# Nanobody substitutions against a DUF4160 domain-containing protein

Target, a DUF4160 domain-containing protein from Eubacteriales: MPQIFKFGGYIIFFWSNENKPTEPIHIHIAKHDPRANSTKVWITKKGKTLVCNNNSQIPSKDLRKLLVFIEANSKEIMEKWYEYFGEITYYC

Starting nanobody, numbered sequentially rather than by an antibody scheme: QLQLVESGGGLVQAGGSLRLSCTASGSTGNMGWFRQGPGKEREFVAYIVTNIDYTYYADSVKGRFTISRDNAKNTLYLQMNSLKSEDTAVYYCAAFSAEPPDLLVWGKGTRVTVSS

All complexes were modeled, so structures and binding outcomes alike are predictions, not measurements.

1. Y47R and D102S were made together. Binder Tyr47 had rested against target Leu50 and Val51, hydrogen bonding to the Val51 backbone, while binder Asp102 had touched target Cys52 and formed a salt bridge with Lys40. With both introduced, predicted affinity fell, and the starting design remained the incumbent. No reliable pose emerged, and either substitution could have been responsible.

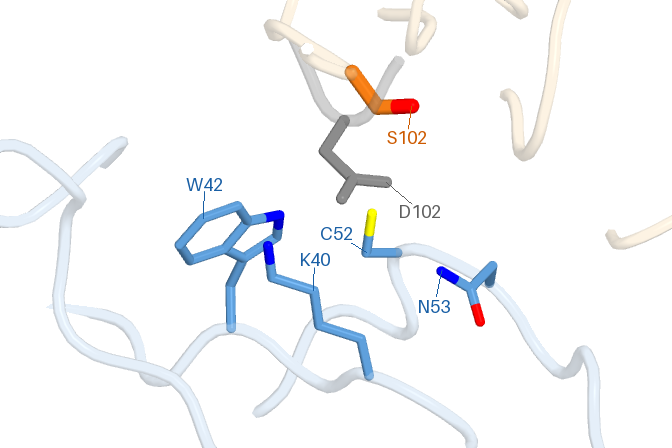
D102S laid onto the earlier pose, with the old side chain gray, the new one orange, and target Lys40 and Cys52 among the blue residues. Throughout, dashed lines are the polar contacts of just the one model drawn; the description keeps to bonds found in a majority of the models.

2. L104V shortened a binder leucine that had lain against target Tyr91. Afterward, the binder was predicted to hold the target more loosely than the incumbent did. Its placement was uncertain, but valine may have lacked the reach to cover the tyrosine ring.

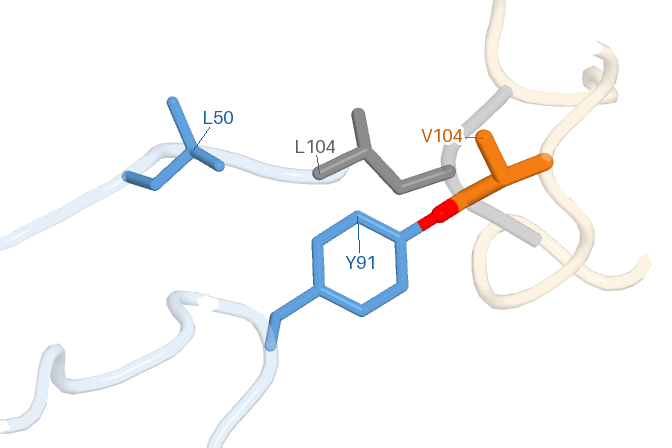
L104V beside target Leu50 and Tyr91.

3. Y56R replaced a binder tyrosine that had touched target Leu67 and hydrogen bonded to the backbone of Thr49 and Val51. Modeled binding deteriorated. The new contacts could not be assigned; a flexible, charged arginine was probably a poor substitute for a ring spanning the target's strand and helix.

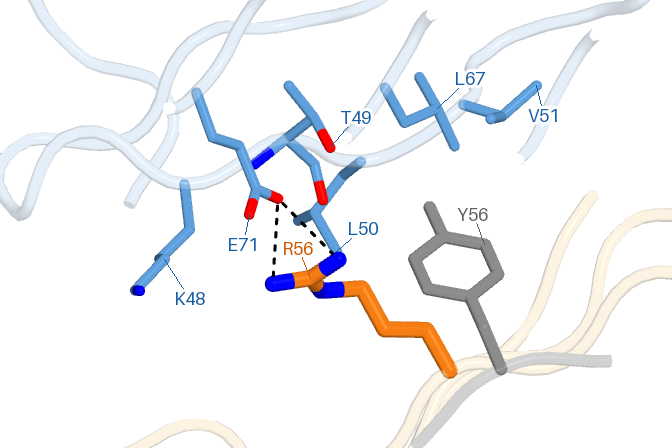
Y56R with target Thr49, Val51 and Leu67.

4. F96E and L104H changed binder Phe96, which had contacted target Trp42 and Cys52, and binder Leu104, which had met target Tyr91. The edited binder was expected to bind far less strongly. It had no dependable pose. Polar groups on a largely nonpolar patch were a plausible cause, though this step did not separate the substitutions.

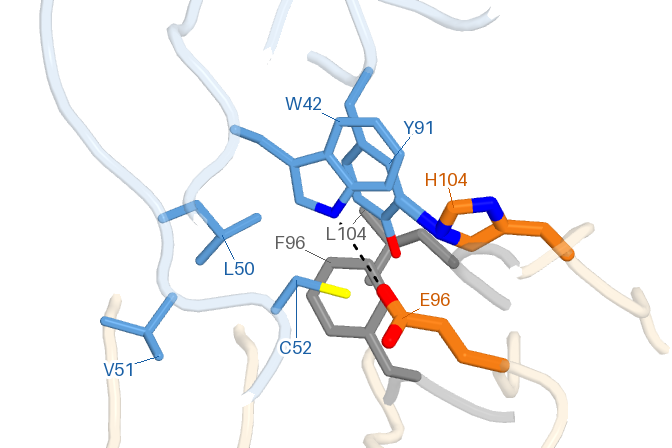
F96E and L104H near target Trp42, Cys52 and Tyr91.

5. D102W put tryptophan in place of the binder aspartate that had paired with target Lys40 and touched Cys52. The substitution weakened predicted binding. The model could not settle on a complex, and a bulky, uncharged ring may have suited this partly polar site poorly.

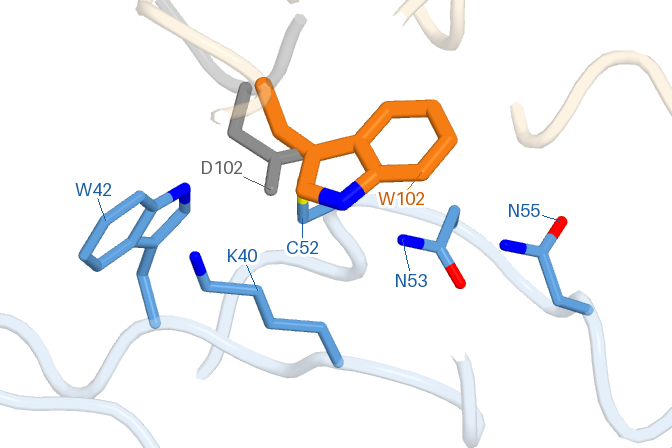
D102W among target Lys40, Trp42 and Cys52.

6. T55S and D102E altered binder Thr55, which had no persistent target contact, and Asp102, the partner of target Lys40 and Cys52. Versus the incumbent, the pair was predicted to bind better, and both were carried forward. Binder Ser55 likewise made no lasting contact, while Glu102 kept target Cys52 and exchanged the salt bridge for a hydrogen bond to Asn53. Elsewhere, binder Glu41 gained a salt bridge to target Lys45, binder Tyr56 shifted its packing from target Val51 to Thr49, and binder Tyr54 left target Leu63. Glutamate's longer reach may have helped, but neither substitution was tested alone.

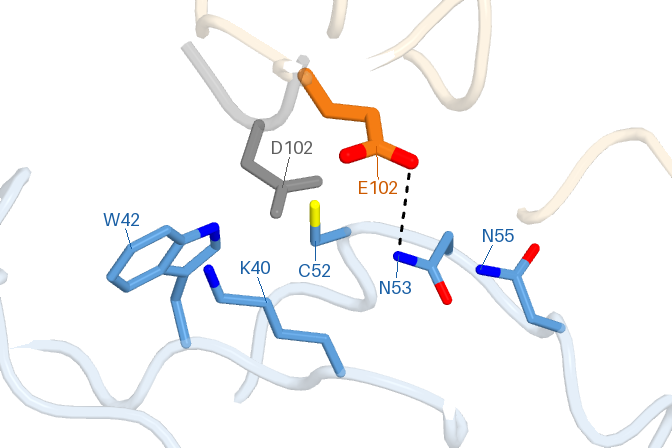
D102E with target Lys40, Cys52 and Asn53.

7. V49W enlarged a binder valine that had sat against target Val51. With tryptophan introduced, computed affinity fell sharply. No credible pose was found, suggesting too little room for an indole ring against this strand.

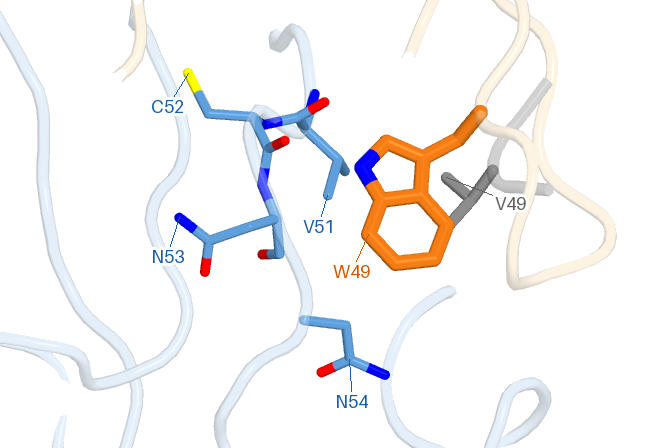
V49W alongside target Val51 through Asn54.

8. Y54W exchanged the binder tyrosine lying against Arg64 on the target helix. After this substitution, the modeled binder held on far more loosely than the incumbent. The geometry was unresolved, but the wider ring may have crowded the helix.

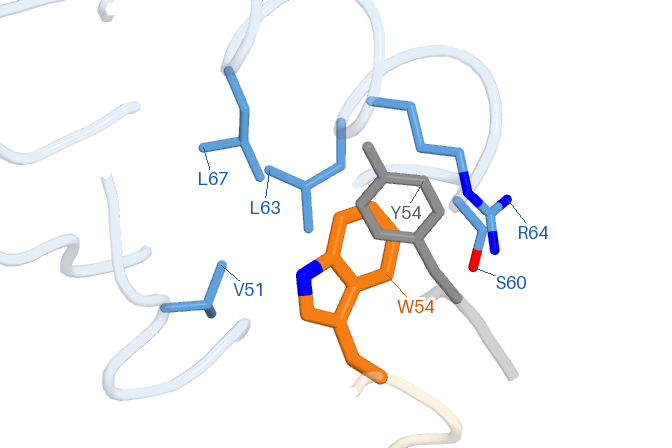
Y54W near target Ser60, Leu63 and Arg64.

9. Y56R was applied with Ser55 and Glu102 now in the binder. Its Tyr56 had touched target Thr49 and Leu67 and hydrogen bonded to the backbone of Thr49 and Val51. Predicted binding deteriorated greatly. As in step 3, no trustworthy pose resulted, consistent with a need for tyrosine's combination of a flat ring and a firmly positioned hydroxyl.

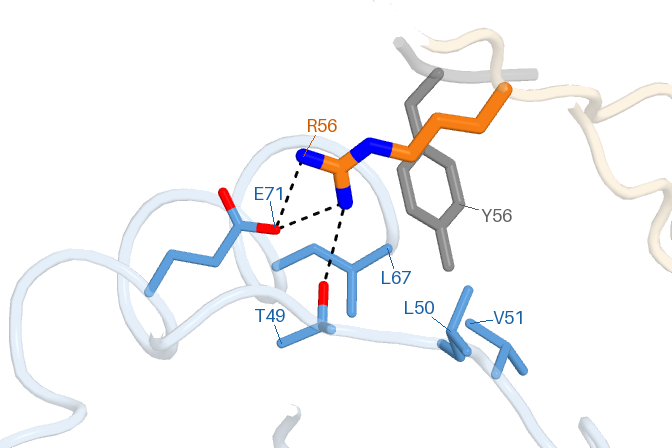
Y56R beside target Thr49, Val51, Leu67 and Glu71.

10. N30M replaced a binder asparagine that had hydrogen bonded to the backbone of target Val51. So edited, the binder was expected to bind much less strongly. Its contacts were uncertain. Methionine has no amide, and probably left a polar group on the target strand without a partner.

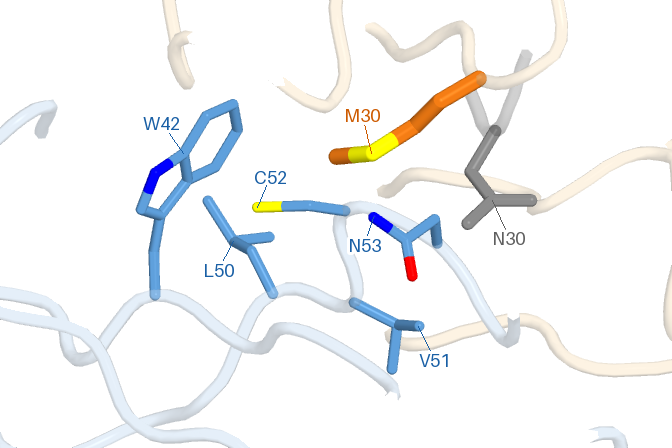
N30M with target Val51, Cys52 and Asn53.

11. F96M substituted methionine for the binder ring that had covered target Trp42 and Cys52. This greatly weakened computed binding. No convincing complex was obtained. Because methionine is also nonpolar, the loss hinted that shape or rigidity mattered as well as hydrophobicity.

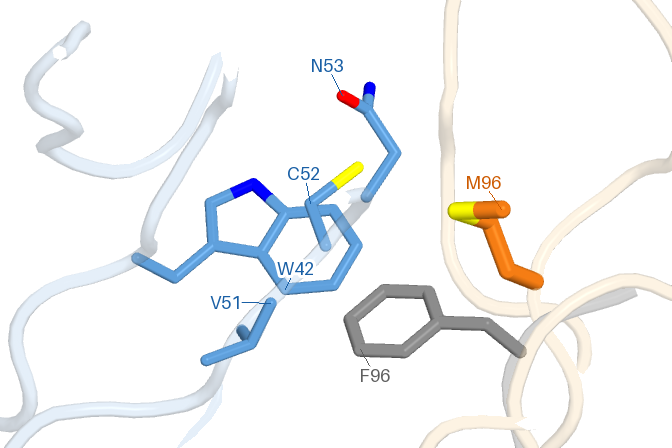
F96M next to target Trp42 and Cys52.

12. F96V placed valine at the same binder position, where phenylalanine had met target Trp42 and Cys52. Against the incumbent, it bound better in the prediction and was kept. Binder Val96 retained both contacts, and binder Leu104 now reached target Trp42 too. A compact, branched side chain may have made room for that leucine without methionine's flexibility.

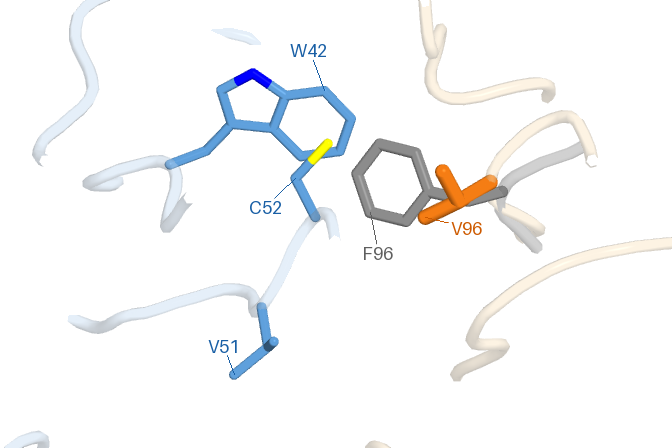
F96V with target Trp42, Val51 and Cys52.

13. N30L changed binder Asn30, which in the new incumbent had hydrogen bonded to the backbone of target Val51 and Cys52. With leucine introduced, predicted affinity dropped steeply. The binder could not be placed reliably. Leucine is close to asparagine in size, so this result and step 10 pointed to the amide as the likely requirement.

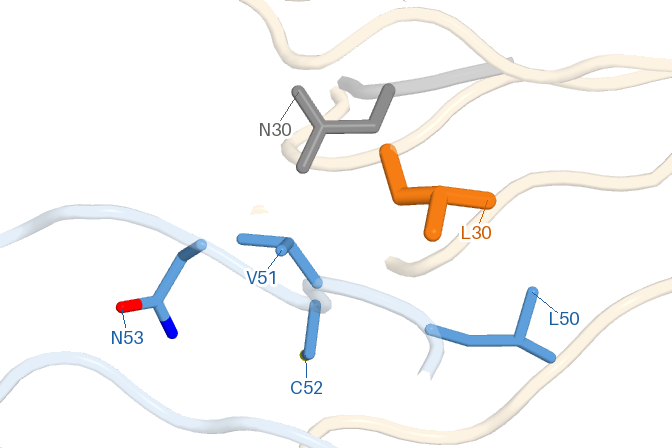
N30L alongside target Leu50 through Asn53.

14. N51S and V96F were combined. Binder Asn51 had only grazed target Asn54, and binder Val96 had contacted target Trp42 and Cys52. The resulting binder was predicted to grip more loosely than the incumbent. Its Ser51 had no stable contact, and its Phe96 kept valine's partners, but its Leu104 lost target Trp42. That reversal of step 12 may have explained the decline, although a contribution from N51S could not be excluded.

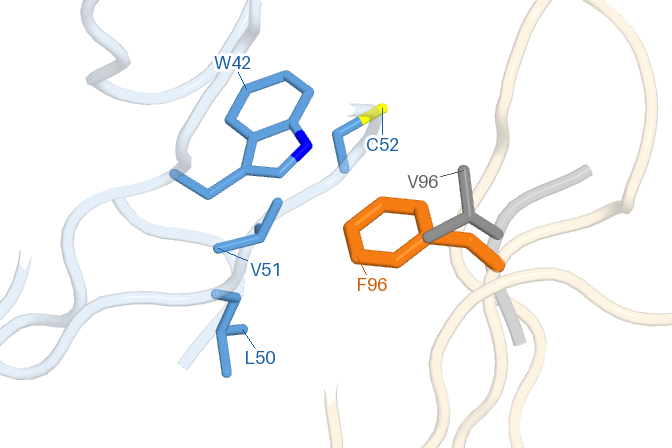
V96F near target Trp42, Leu50 and Cys52.

15. L104H replaced a binder leucine that had touched target Trp42 and Tyr91 and hydrogen bonded to Tyr91 through its own backbone. Binding deteriorated severely in the model. No pose was well supported; the polar imidazole was presumably costly to bury against these aromatic residues.

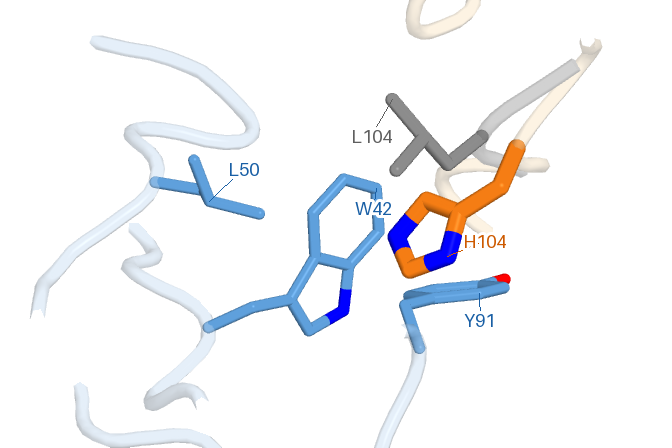
L104H laid onto the earlier pose, with target Trp42, Leu50 and Tyr91.

16. Y47H changed the binder tyrosine that had lain on target Leu50 and Val51 and hydrogen bonded to the Val51 backbone. This binder was expected to bind far less strongly. Its His47 kept the backbone bond and both touched and hydrogen bonded to target Tyr91, but the pose shifted. Binder Asn30, Phe34 and Phe44 gained packing against target Cys52, Tyr91 and Cys92, respectively. Meanwhile, binder Asn30 lost its bond to target Val51, and binder Phe34 and Ile52 left target Leu50 and Ser60, respectively. Tyrosine had probably helped align the binder along the strand, and the new contacts apparently could not compensate.

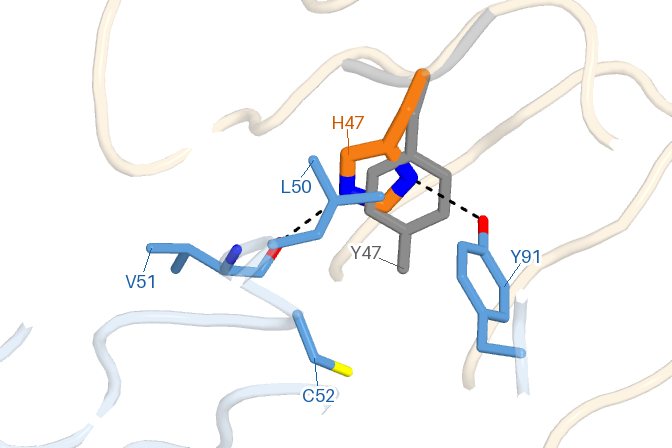
Y47H with target Leu50, Val51 and Tyr91, the old binder laid onto the new pose.

17. L104F put a ring where binder Leu104 had contacted target Trp42 and Tyr91. It was predicted to bind about as well as the incumbent, and leucine was retained. Binder Phe104 kept both partners and added target Leu50, but lost its backbone hydrogen bond to Tyr91. The gain and loss may have roughly canceled.

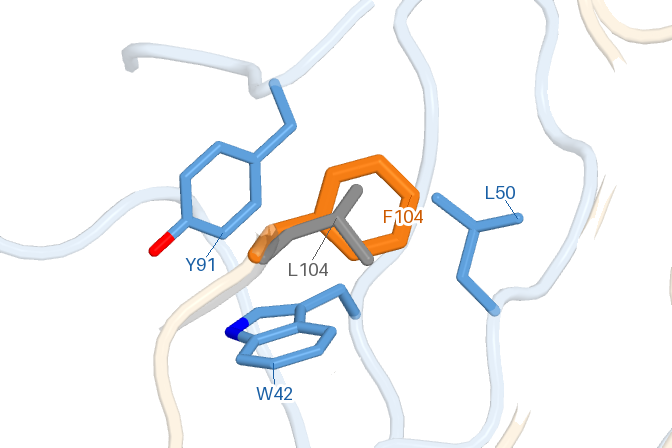
L104F among target Trp42, Leu50 and Tyr91.

18. Y54L replaced the binder tyrosine then resting on target Ser60 and Arg64. The substitution strengthened predicted binding and was carried forward. Binder Leu54 lay against target Leu63 and Arg64, and the backbone of binder Ser55 gained a hydrogen bond to that arginine, although binder Ile52 lost contact with target Leu63. Taken with step 8, this suggested that a smaller aliphatic side chain fitted the helix better than a large ring.

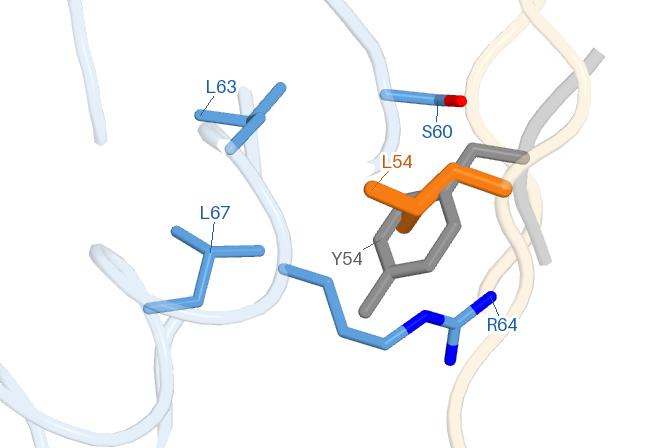
Y54L beside target Ser60, Leu63 and Arg64.

19. V96F was made alone, replacing a binder valine that had touched target Trp42. With phenylalanine introduced, modeled affinity fell sharply, and valine stayed. Binder Phe96 contacted target Cys52 as well as Trp42, but binder Leu104 again lost Trp42. The ring's additional contact seemed to come at the expense of the leucine's packing.

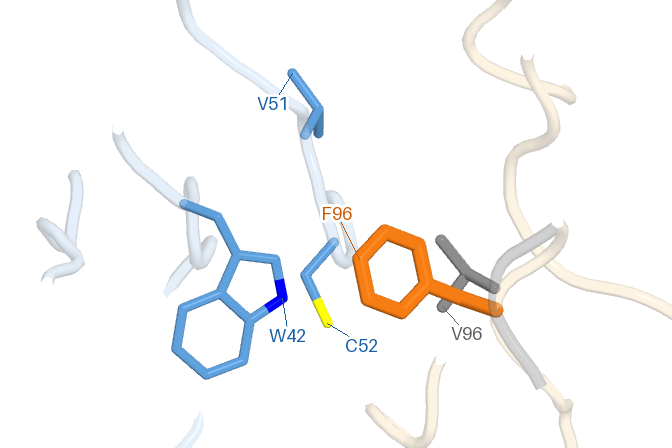
V96F with target Trp42, Val51 and Cys52.

The best design overall carried T55S, D102E, F96V and Y54L, and was predicted to bind far better than the start, with a confidently modeled interface.

Its sequence: QLQLVESGGGLVQAGGSLRLSCTASGSTGNMGWFRQGPGKEREFVAYIVTNIDLSYYADSVKGRFTISRDNAKNTLYLQMNSLKSEDTAVYYCAAVSAEPPELLVWGKGTRVTVSS

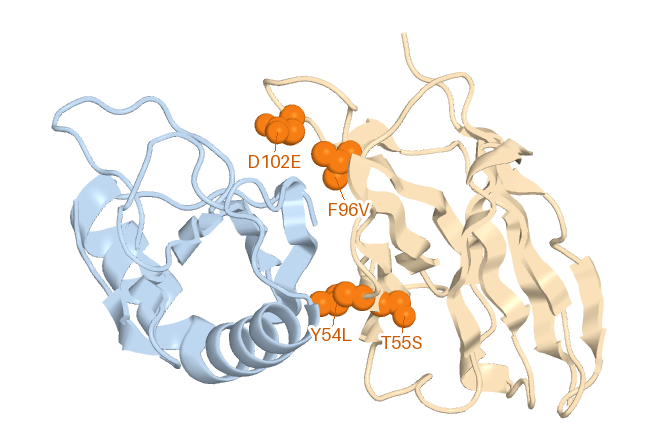
The whole final complex, with the target pale blue, the binder pale orange and side chains that differ from the start as orange spheres.

The predictions favored a binder that satisfied the backbone of the target strand from Thr49 to Cys52. That called for an amide at binder position 30 and tyrosines at 47 and 56, with compact binder Val49 against target Val51. Around target Trp42 and Tyr91, they favored nonpolar side chains that fitted together: valine at binder position 96, and leucine or phenylalanine at 104. Leucine at binder position 54 suited the target helix at Leu63 and Arg64. Binder Glu102, reaching target Asn53, was favored in combination with Ser55.

Binder Phe34, Phe44 and Trp106 added packing around target Lys48, Leu50 and Cys92, binder Ile52 met target Ser60, and binder Glu41 paired with target Lys45, but these positions were never varied.

In the binder, the predictions disfavored nonpolar replacements at 30, tryptophan at 49, 54 or 102, histidine at 47 or 104, arginine at 56, methionine or phenylalanine at 96, and valine at 104. Overall, they favored preserving the hydrogen bonds to the strand and sizing the surrounding nonpolar side chains to leave room for their neighbors.